# Mutating a nanobody against an archaeal pyrrolidone-carboxylate peptidase

The surface this nanobody covers is formed mainly by two helices and nearby loops of an archaeal pyrrolidone-carboxylate peptidase, and it mixes charged side chains with hydrophobic ones. All structures and binding effects described here come from computation, and none is an experimental finding.

Target sequence: MKVILLTGFEPFGGSHINPSIEACKPLDGKEYNGYKVKVVEIPLRFDEVRSRLIKAIEVTKPSAVLSTGQAGSSMIRLERVAINVADARIAYNCGKHPVDEPIVEGGPVAYFSNLPLRNMLAAIEEEKIPVAISNSAGTFGCNHIFYDLMHYLKESDLRVPGGFIHVPSLPEQVMKKKGPSMSLGQIVKALDTAVKIIAESL

Starting nanobody: EVQLQESGGGLVQAGGSLRLSCAASGSTSGINLMGWYRQAPGKQREVVAVIDRDGIAAYVDSVKGRFTISRDNAKNTVYLQMNSLKPEDTAVYYCNVLIFGAKLRNEWGKGTLVTVSS

A model of the two together, with the target as the first chain:
Amino acid sequence: MKVILLTGFEPFGGSHINPSIEACKPLDGKEYNGYKVKVVEIPLRFDEVRSRLIKAIEVTKPSAVLSTGQAGSSMIRLERVAINVADARIAYNCGKHPVDEPIVEGGPVAYFSNLPLRNMLAAIEEEKIPVAISNSAGTFGCNHIFYDLMHYLKESDLRVPGGFIHVPSLPEQVMKKKGPSMSLGQIVKALDTAVKIIAESL
Amino acid sequence: EVQLQESGGGLVQAGGSLRLSCAASGSTSGINLMGWYRQAPGKQREVVAVIDRDGIAAYVDSVKGRFTISRDNAKNTVYLQMNSLKPEDTAVYYCNVLIFGAKLRNEWGKGTLVTVSS
Repeated sequence: MKVILLTGFEPFGGSHINPSIEACKPLDGKEYNGYKVKVVEIPLRFDEVRSRLIKAIEVTKPSAVLSTGQAGSSMIRLERVAINVADARIAYNCGKHPVDEPIVEGGPVAYFSNLPLRNMLAAIEEEKIPVAISNSAGTFGCNHIFYDLMHYLKESDLRVPGGFIHVPSLPEQVMKKKGPSMSLGQIVKALDTAVKIIAESL
Repeated sequence: EVQLQESGGGLVQAGGSLRLSCAASGSTSGINLMGWYRQAPGKQREVVAVIDRDGIAAYVDSVKGRFTISRDNAKNTVYLQMNSLKPEDTAVYYCNVLIFGAKLRNEWGKGTLVTVSS
């Protein structure tokens, strides 16, 4: 059966939960338009993200890839563009602290998602879930995996569409710090809807 | 430029074991992933196992628990320990290295034949 690869980040640091992987898990093994979802957890580490993503793609041989990560927003964010910049406010777990460095030396300055963003946007809006197309995924871990994904897909001649969705924090994560959040149920429904649209576009 | 030298293939009875080796030489500093792929007669080449620089491996389901990939970074060598071999494991096994740069490069070995008799 043909596969859609869906990735989320594992918990890291002092955190015991990451909404991106938690929202992906209920979709594992589901079928959409003849495609089966395979969920893979990716560590949020500079020196592991690239290799873990490539290993997942090589083992699952997907027809499309949707990566996800957490952002401090009240909306589902459909990311339009990954940029070739690593500019981290703090060092990664491996001790590396890139500042205005390229993710891929000599690579293109940017990649656009080639997922059907407008159809995804419309479908998620129909479910009454806050969603927007975002024009910046930042310059830290999430943008890093998004850029590595698109660079790998384009350079490997796989003709596999890929993209990135940022999901909000869960309410339990913002109880003390008072930030924006979205229920896990809404995040799962947004990803379910996104994957359905992706499968229909293949 | 990277050159790959494979060894360790051969004929083995079902239930037996083989160990494949592949040494990489040349411009090896950029190698991100090393792996083993196989191609049975009349079939497409498929992944068997891949391993990153830190030794973290991934396997296709059909070999999980029976095959172990490992790598020696000092020697730029990747190994595939194949245990509990089955006739359906019969294939030409190819070593692969991936170099992730401005251009993505895959380098392939010439292959080594593994035949598992019943």

Numbering runs sequentially along each chain and follows no antibody scheme. Each variant mutates the nanobody and is compared with the parent sequence, the best design up to that point, which stays in place unless a variant improves on it.

## L33F, D52P and L98D

What happens when L33F, D52P and L98D are made together? Predicted affinity is much lower, and the binder cannot be placed reliably. In the parent, Leu33 (CDR1) and Leu98 (CDR3) rest against the target's Ile54, while Asp52 (CDR2) bonds to target Ser51 and Lys55. Proline cannot make those bonds, and aspartate would put a charge beside a hydrophobic side chain.

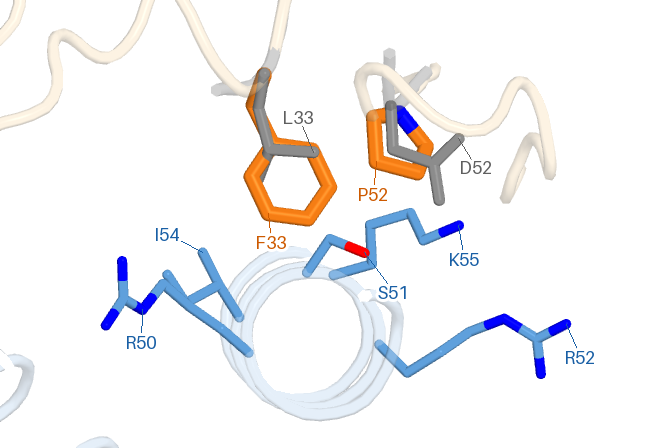
L33F and D52P laid onto the parent's pose near target Ser51, Ile54 and Lys55, with old side chains gray, new ones orange and target residues blue. The close-ups each come from a single predicted structure, whose polar contacts are dashed; the description keeps to bonds found in a majority of the models.

## L33V, A58D and K103R

How do L33V, A58D and K103R affect binding? They are expected to enhance affinity, and this variant becomes the parent. Asp58 in CDR2 adds a salt bridge to the target's Lys55, which alanine merely touched. Arg103 in CDR3 pairs with target Glu155, which lysine hardly reached. The smaller Val33 keeps Lys55 and trades Ile54 for Ser51 on the target. The new charge pairs plausibly help, though neither is tested alone.

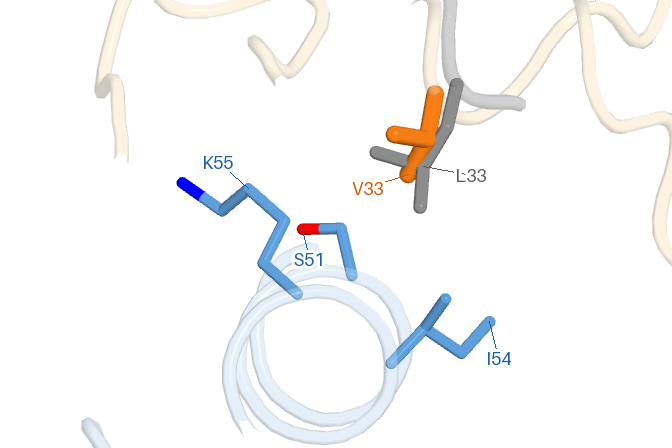
L33V beside target Ser51, Ile54 and Lys55.

## A57S, A102R and R103H

What comes of A57S, A102R and R103H? The set is predicted to weaken binding. Ser57 in CDR2 stays peripheral, while Arg102 in CDR3 gains hydrogen bonds with the target's Gly106 and His151. The mostly neutral His103, however, reduces the salt bridge with target Glu155 to a hydrogen bond, which may outweigh those gains.

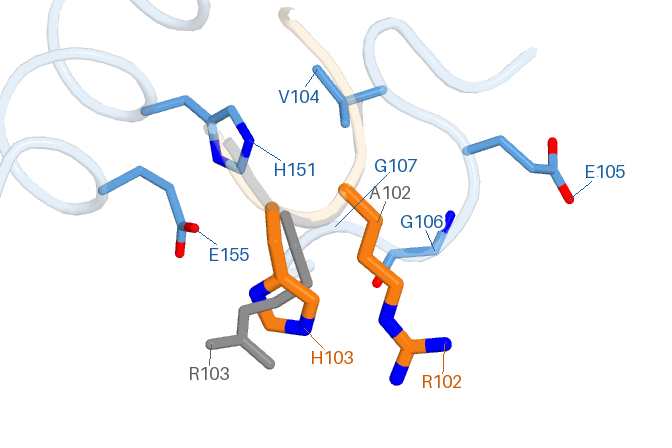
A102R and R103H with target Gly106, His151 and Glu155.

## I56V, A102E and L104Y

Where do I56V, A102E and L104Y leave the design? They are expected to reduce affinity sharply, with no dependable complex emerging. In the parent, CDR2's Ile56 lies against target Arg52, Ala102 against target Gly106, and CDR3's Leu104 against target Tyr152, Glu155 and Ser156. A shorter side chain, an added charge or a bulky ring could each upset these fits.

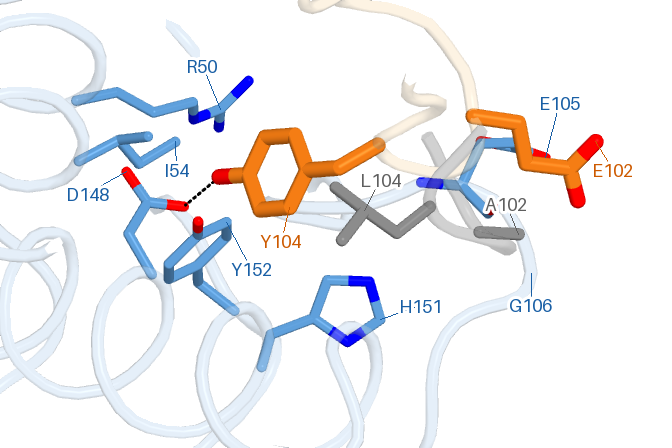
L104Y and A102E near target Gly106, His151 and Tyr152.

## D54G, Y59F and R103N

What is the effect of D54G, Y59F and R103N? Binding is predicted to weaken greatly, and the pose becomes uncertain. In CDR2, glycine removes the charge of Asp54, which sat unfavorably near target Glu48, and Tyr59 had little contact to lose. Asn103 cannot form a salt bridge with target Glu155, a possible cause alongside the flexibility glycine adds.

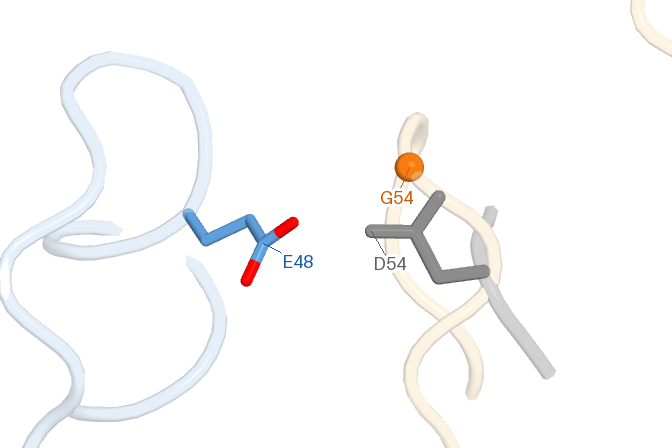
D54G next to target Glu48.

## I51T, L98M and L104S

How does the binder respond to I51T, L98M and L104S? Predicted affinity falls steeply, and no trustworthy pose is found. The binder's Ile51 (CDR2) only grazed target Lys55, and methionine retains the hydrophobic character that Leu98 offered target Ile54. Serine is small and polar, so it probably cannot replace Leu104 against the target's Tyr152.

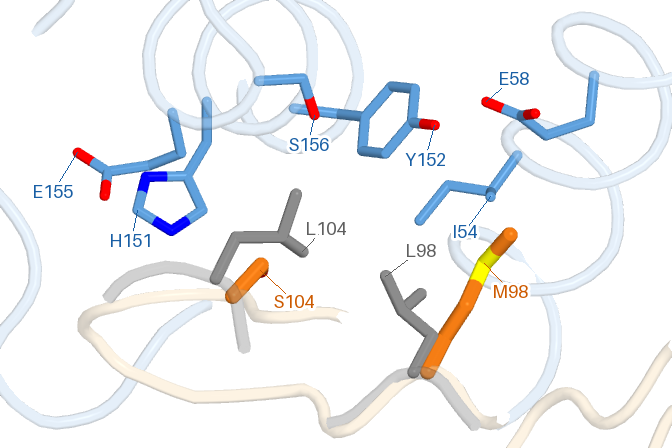
L104S and L98M near target Ile54, Tyr152 and Glu155.

## G30S, N32D and N106R

What do G30S, N32D and N106R do? They are predicted to strengthen binding substantially, and all are carried forward. Arg106 in CDR3 forms a salt bridge with the target's Glu58, where asparagine had no lasting contact, and the binder's framework Val47 now meets target Val59. Neither Ser30 nor Asp32 in CDR1 touches the target consistently, so the long, positive arginine is the likeliest contributor, although it is not isolated.

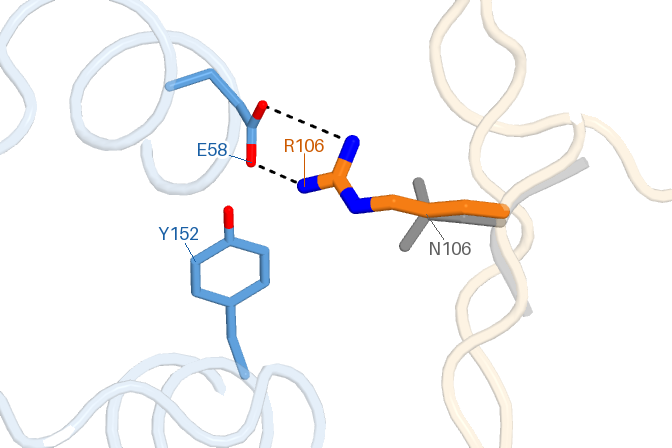
N106R with target Glu58 and Tyr152.

## D32T, V50G and F100W

How does a variant with D32T, V50G and F100W compare? Its predicted affinity is higher, making it the new parent. Trp100 in CDR3 offers a larger ring to the site phenylalanine occupied, among target Arg50, Ile54, Val104, Asp148, His151 and Tyr152. Thr32 gains a backbone hydrogen bond to target Ser51, as does the binder's Arg53. Gly50 in CDR2 gives up most of valine's contact with target Lys55, and the binder's Leu98 leaves target Ile54. The benefit may come from a fuller pocket, a reseated interface or both.

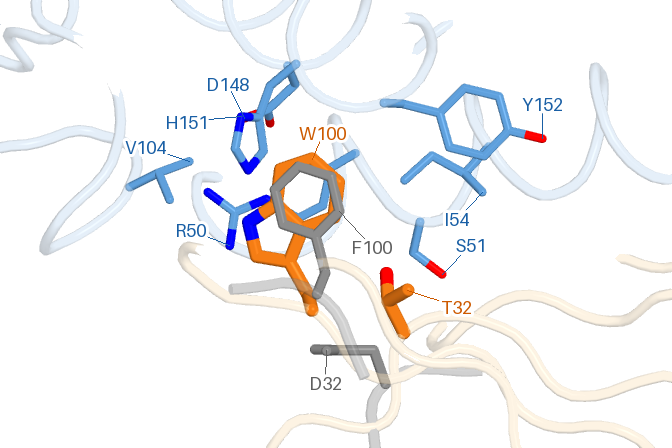
F100W and D32T with target Arg50, Ser51, Ile54, His151 and Tyr152.

## T32S, V33S and R103A

What follows from T32S, V33S and R103A? A large reduction in affinity is expected, and the binder's placement is unresolved. Thr32 bonded to target Ser51 through its backbone, which serine could also do. More suggestive are the loss of Val33's hydrophobic surface, by now touching target Ser51, Ile54 and Lys55, and of Arg103's charge opposite target Glu155.

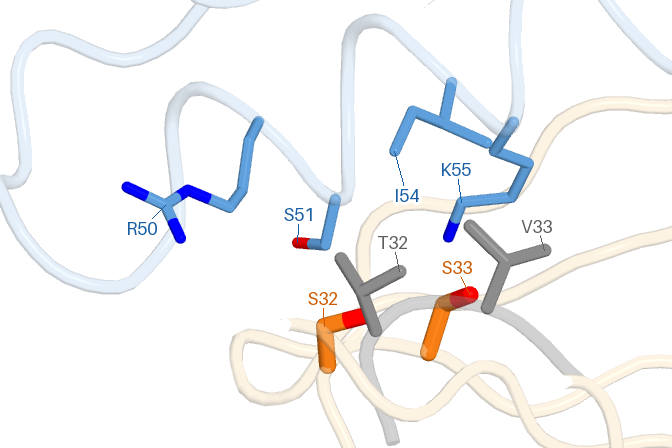
T32S and V33S near target Ser51, Ile54 and Lys55.

## T32S, G50D and R106H

And when T32S comes with G50D and R106H? Predicted affinity is far lower, without a credible pose. Histidine lacks the reach and steady charge that Arg106 brought to target Glu58. Asp50 would also put a charge near the target's hydrophobic Val59, which glycine only brushed. The share due to Ser32 remains unknown.

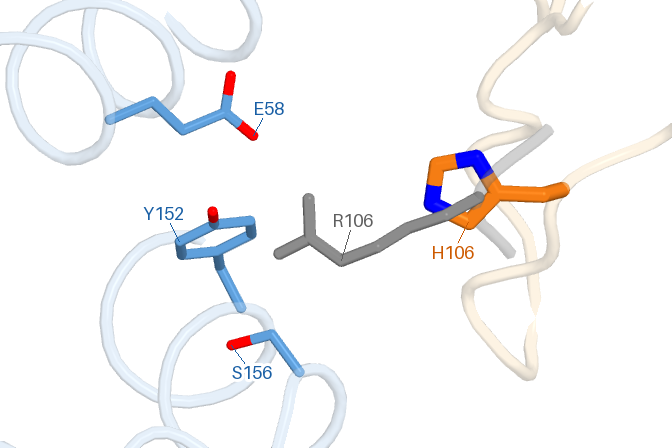
R106H near target Glu58, Tyr152 and Ser156.

## V33T, L104G and R106I

What results from V33T, L104G and R106I? They are predicted to weaken binding severely, leaving the complex ill defined. Thr33 resembles valine in shape but brings a hydroxyl toward target Ile54. Gly104 has no side chain to lay against target Tyr152, and Ile106 has no charge for target Glu58. Any of these could contribute.

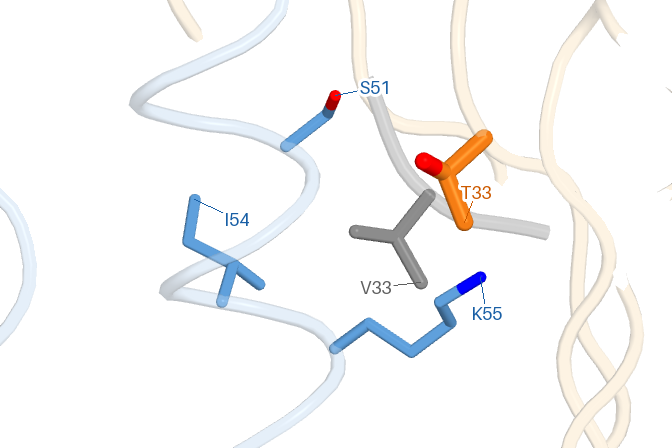
V33T beside target Ser51, Ile54 and Lys55.

## G50W, I51W and D52T

How does CDR2 take G50W, I51W and D52T? Affinity is expected to drop markedly. Trp50 reaches target Lys55, but Trp51 makes no stable contact, and Thr52 loses the salt bridges that aspartate makes in the parent with target Arg52 and Lys55. The binder's Thr32 and Arg53 also lose their backbone bonds to target Ser51. Added bulk seems not to repay these polar losses.

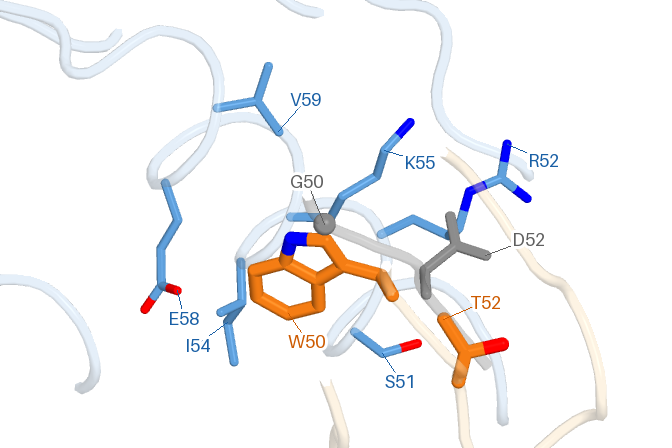
D52T and G50W with target Ser51, Arg52, Lys55 and Val59.

## D58I, W100L and R106E

What about D58I, W100L and R106E? Predicted binding is much weaker, and no pose can be trusted. Ile58 cannot pair with the charge of target Lys55, and Leu100 would fill less of the site beside target His151 and Tyr152 than an aromatic ring. Glu106 would face the target's Glu58, presumably turning attraction into repulsion.

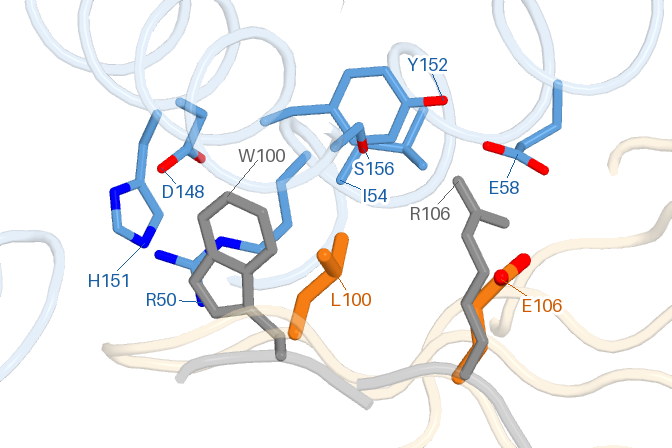
W100L and R106E laid onto the parent's pose near target Ile54, Glu58, His151 and Tyr152.

## V33E, Y59I and L104P

How do V33E, Y59I and L104P fare? They are expected to reduce affinity greatly, and the binder finds no settled position. Glu33 would bring a charge against target Ile54, while the binder's Tyr59 was only a marginal contact. Proline lacks a backbone NH and restricts the loop, which could disturb the backbone hydrogen bond between Leu104 and target Glu155.

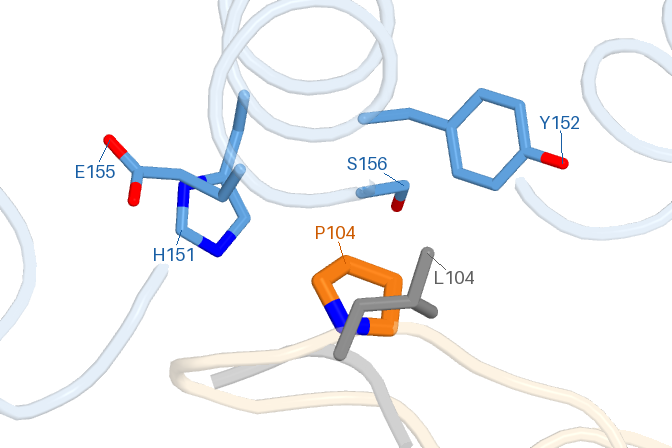
L104P near target Tyr152, Glu155 and Ser156.

## D54E, I56R and G101S

What changes with D54E, I56R and G101S? Predicted affinity is considerably lower. In this parent, Asp54 forms salt bridges with target Arg45 and Arg52; the longer Glu54 loses them yet stays near the like-charged target Glu48. Arg56 sets a positive charge against target Arg52 and drops isoleucine's backbone bond to target Lys55. Ser101 in CDR3 keeps its backbone bond to target His151, so the CDR2 mutations look more responsible.

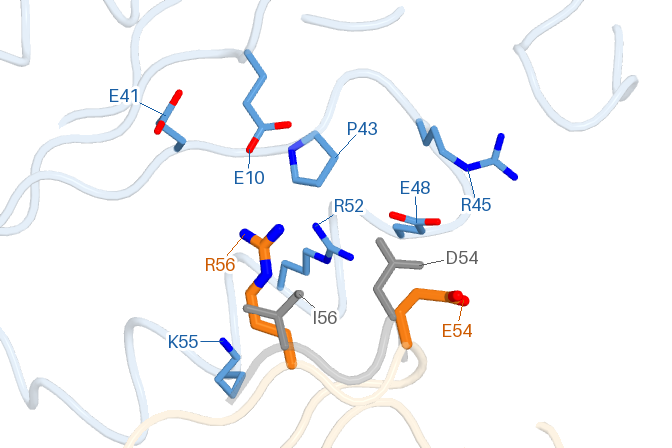
D54E and I56R with target Arg45, Glu48, Arg52 and Lys55.

## V33G, I51V and D58S

What do V33G, I51V and D58S bring? Binding is predicted to weaken a great deal, with the pose left in doubt. Val51 is a mild change at a slight contact. Gly33 and Ser58, though, both withdraw something from the target's Lys55, a hydrophobic neighbor and a charge partner respectively, which may explain the result.

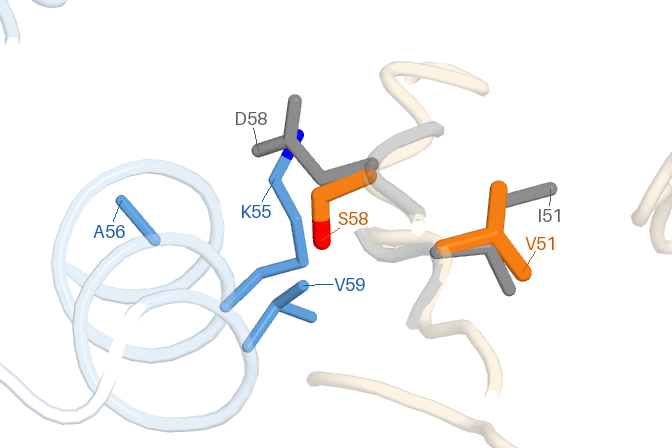
D58S and I51V laid onto the parent's pose near target Lys55, Ala56 and Val59.

## G50P, D58Q and G101D

How does binding respond to G50P, D58Q and G101D? The expected affinity is far below the parent's. Pro50 sits against target Lys55 and Val59, and Asp101 preserves the backbone bond to target His151. Neutral Gln58 exchanges the salt bridge with target Lys55 for a hydrogen bond to target Ala56, and the binder's Thr32 loses its bond to target Ser51. The missing charge pair is a plausible cause, as is strain from replacing glycines.

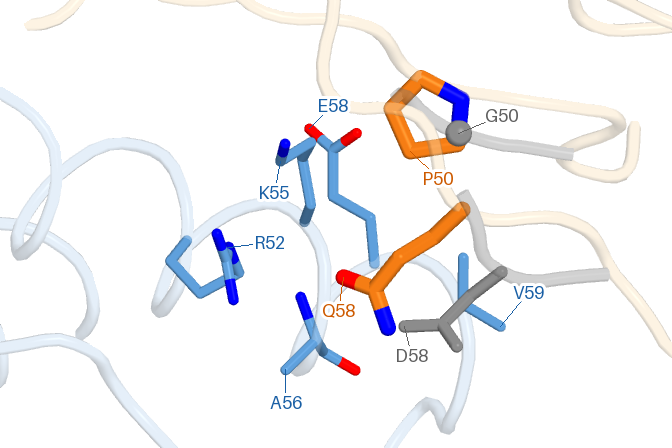
D58Q and G50P with target Lys55, Ala56 and Val59.

## W100D, G101F and L104F

What happens to the design with W100D, G101F and L104F? Predicted affinity drops heavily, and no convincing complex forms. Asp100 replaces a large ring with a small acid near the target's Ile54 and Asp148, probably a poor match for both. Phenylalanines at binder positions 101 and 104 may also crowd target His151 and Tyr152.

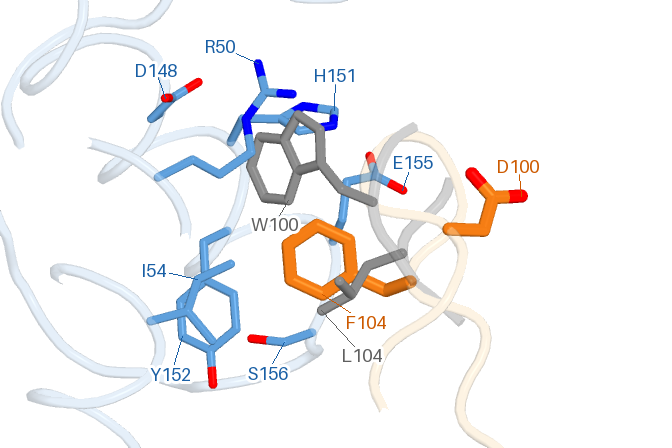
L104F and W100D near target Ile54, Asp148, His151 and Tyr152.

## The resulting design

The best design is the variant made with D32T, V50G and F100W. Relative to the start it carries G30S, N32T, L33V, V50G, A58D, F100W, K103R and N106R. Its predicted affinity is much higher, and its interface is modelled with confidence.

Final sequence: EVQLQESGGGLVQAGGSLRLSCAASGSTSSITVMGWYRQAPGKQREVVAGIDRDGIADYVDSVKGRFTISRDNAKNTVYLQMNSLKPEDTAVYYCNVLIWGARLRREWGKGTLVTVSS

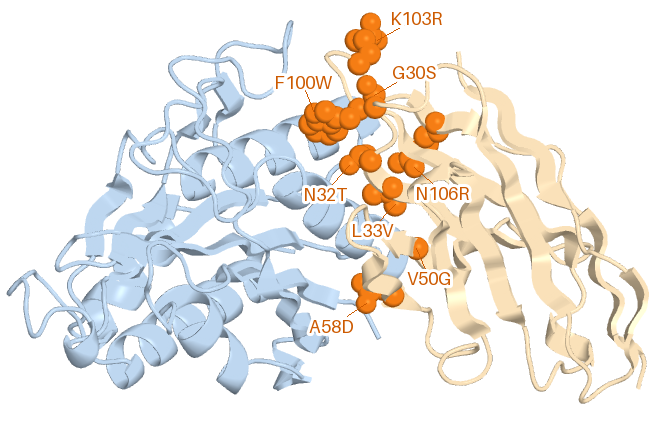
The whole final complex, with the target pale blue, the binder pale orange and side chains that differ from the start as orange spheres.

## What this target wants from a binder

The predictions favor a hydrophobic center surrounded by matched charges, although every mutation comes in a group and individual roles are inferred. At the center, binder position 100 suits a large aromatic ring among target Ile54, His151 and Tyr152. Val33 against target Ile54 and Lys55, Ile56 against target Arg52, and Leu104 against target Tyr152 supply compact hydrophobic contacts.

Around them, the models prefer aspartates at binder positions 52, 54 and 58, facing the target's Arg45, Arg52 and Lys55, and arginines at 103 and 106, facing target Glu155 and Glu58 respectively. Backbone hydrogen bonds to target Ser51, His151 and Glu155 complete the interface, and the best design has glycine at binder positions 50 and 101.

The predictions argue against neutralizing or reversing the paired charges, placing a positive side chain opposite target Arg52, putting polar residues at binder positions 33 or 100, and replacing Leu104 with a tiny, rigid or aromatic residue.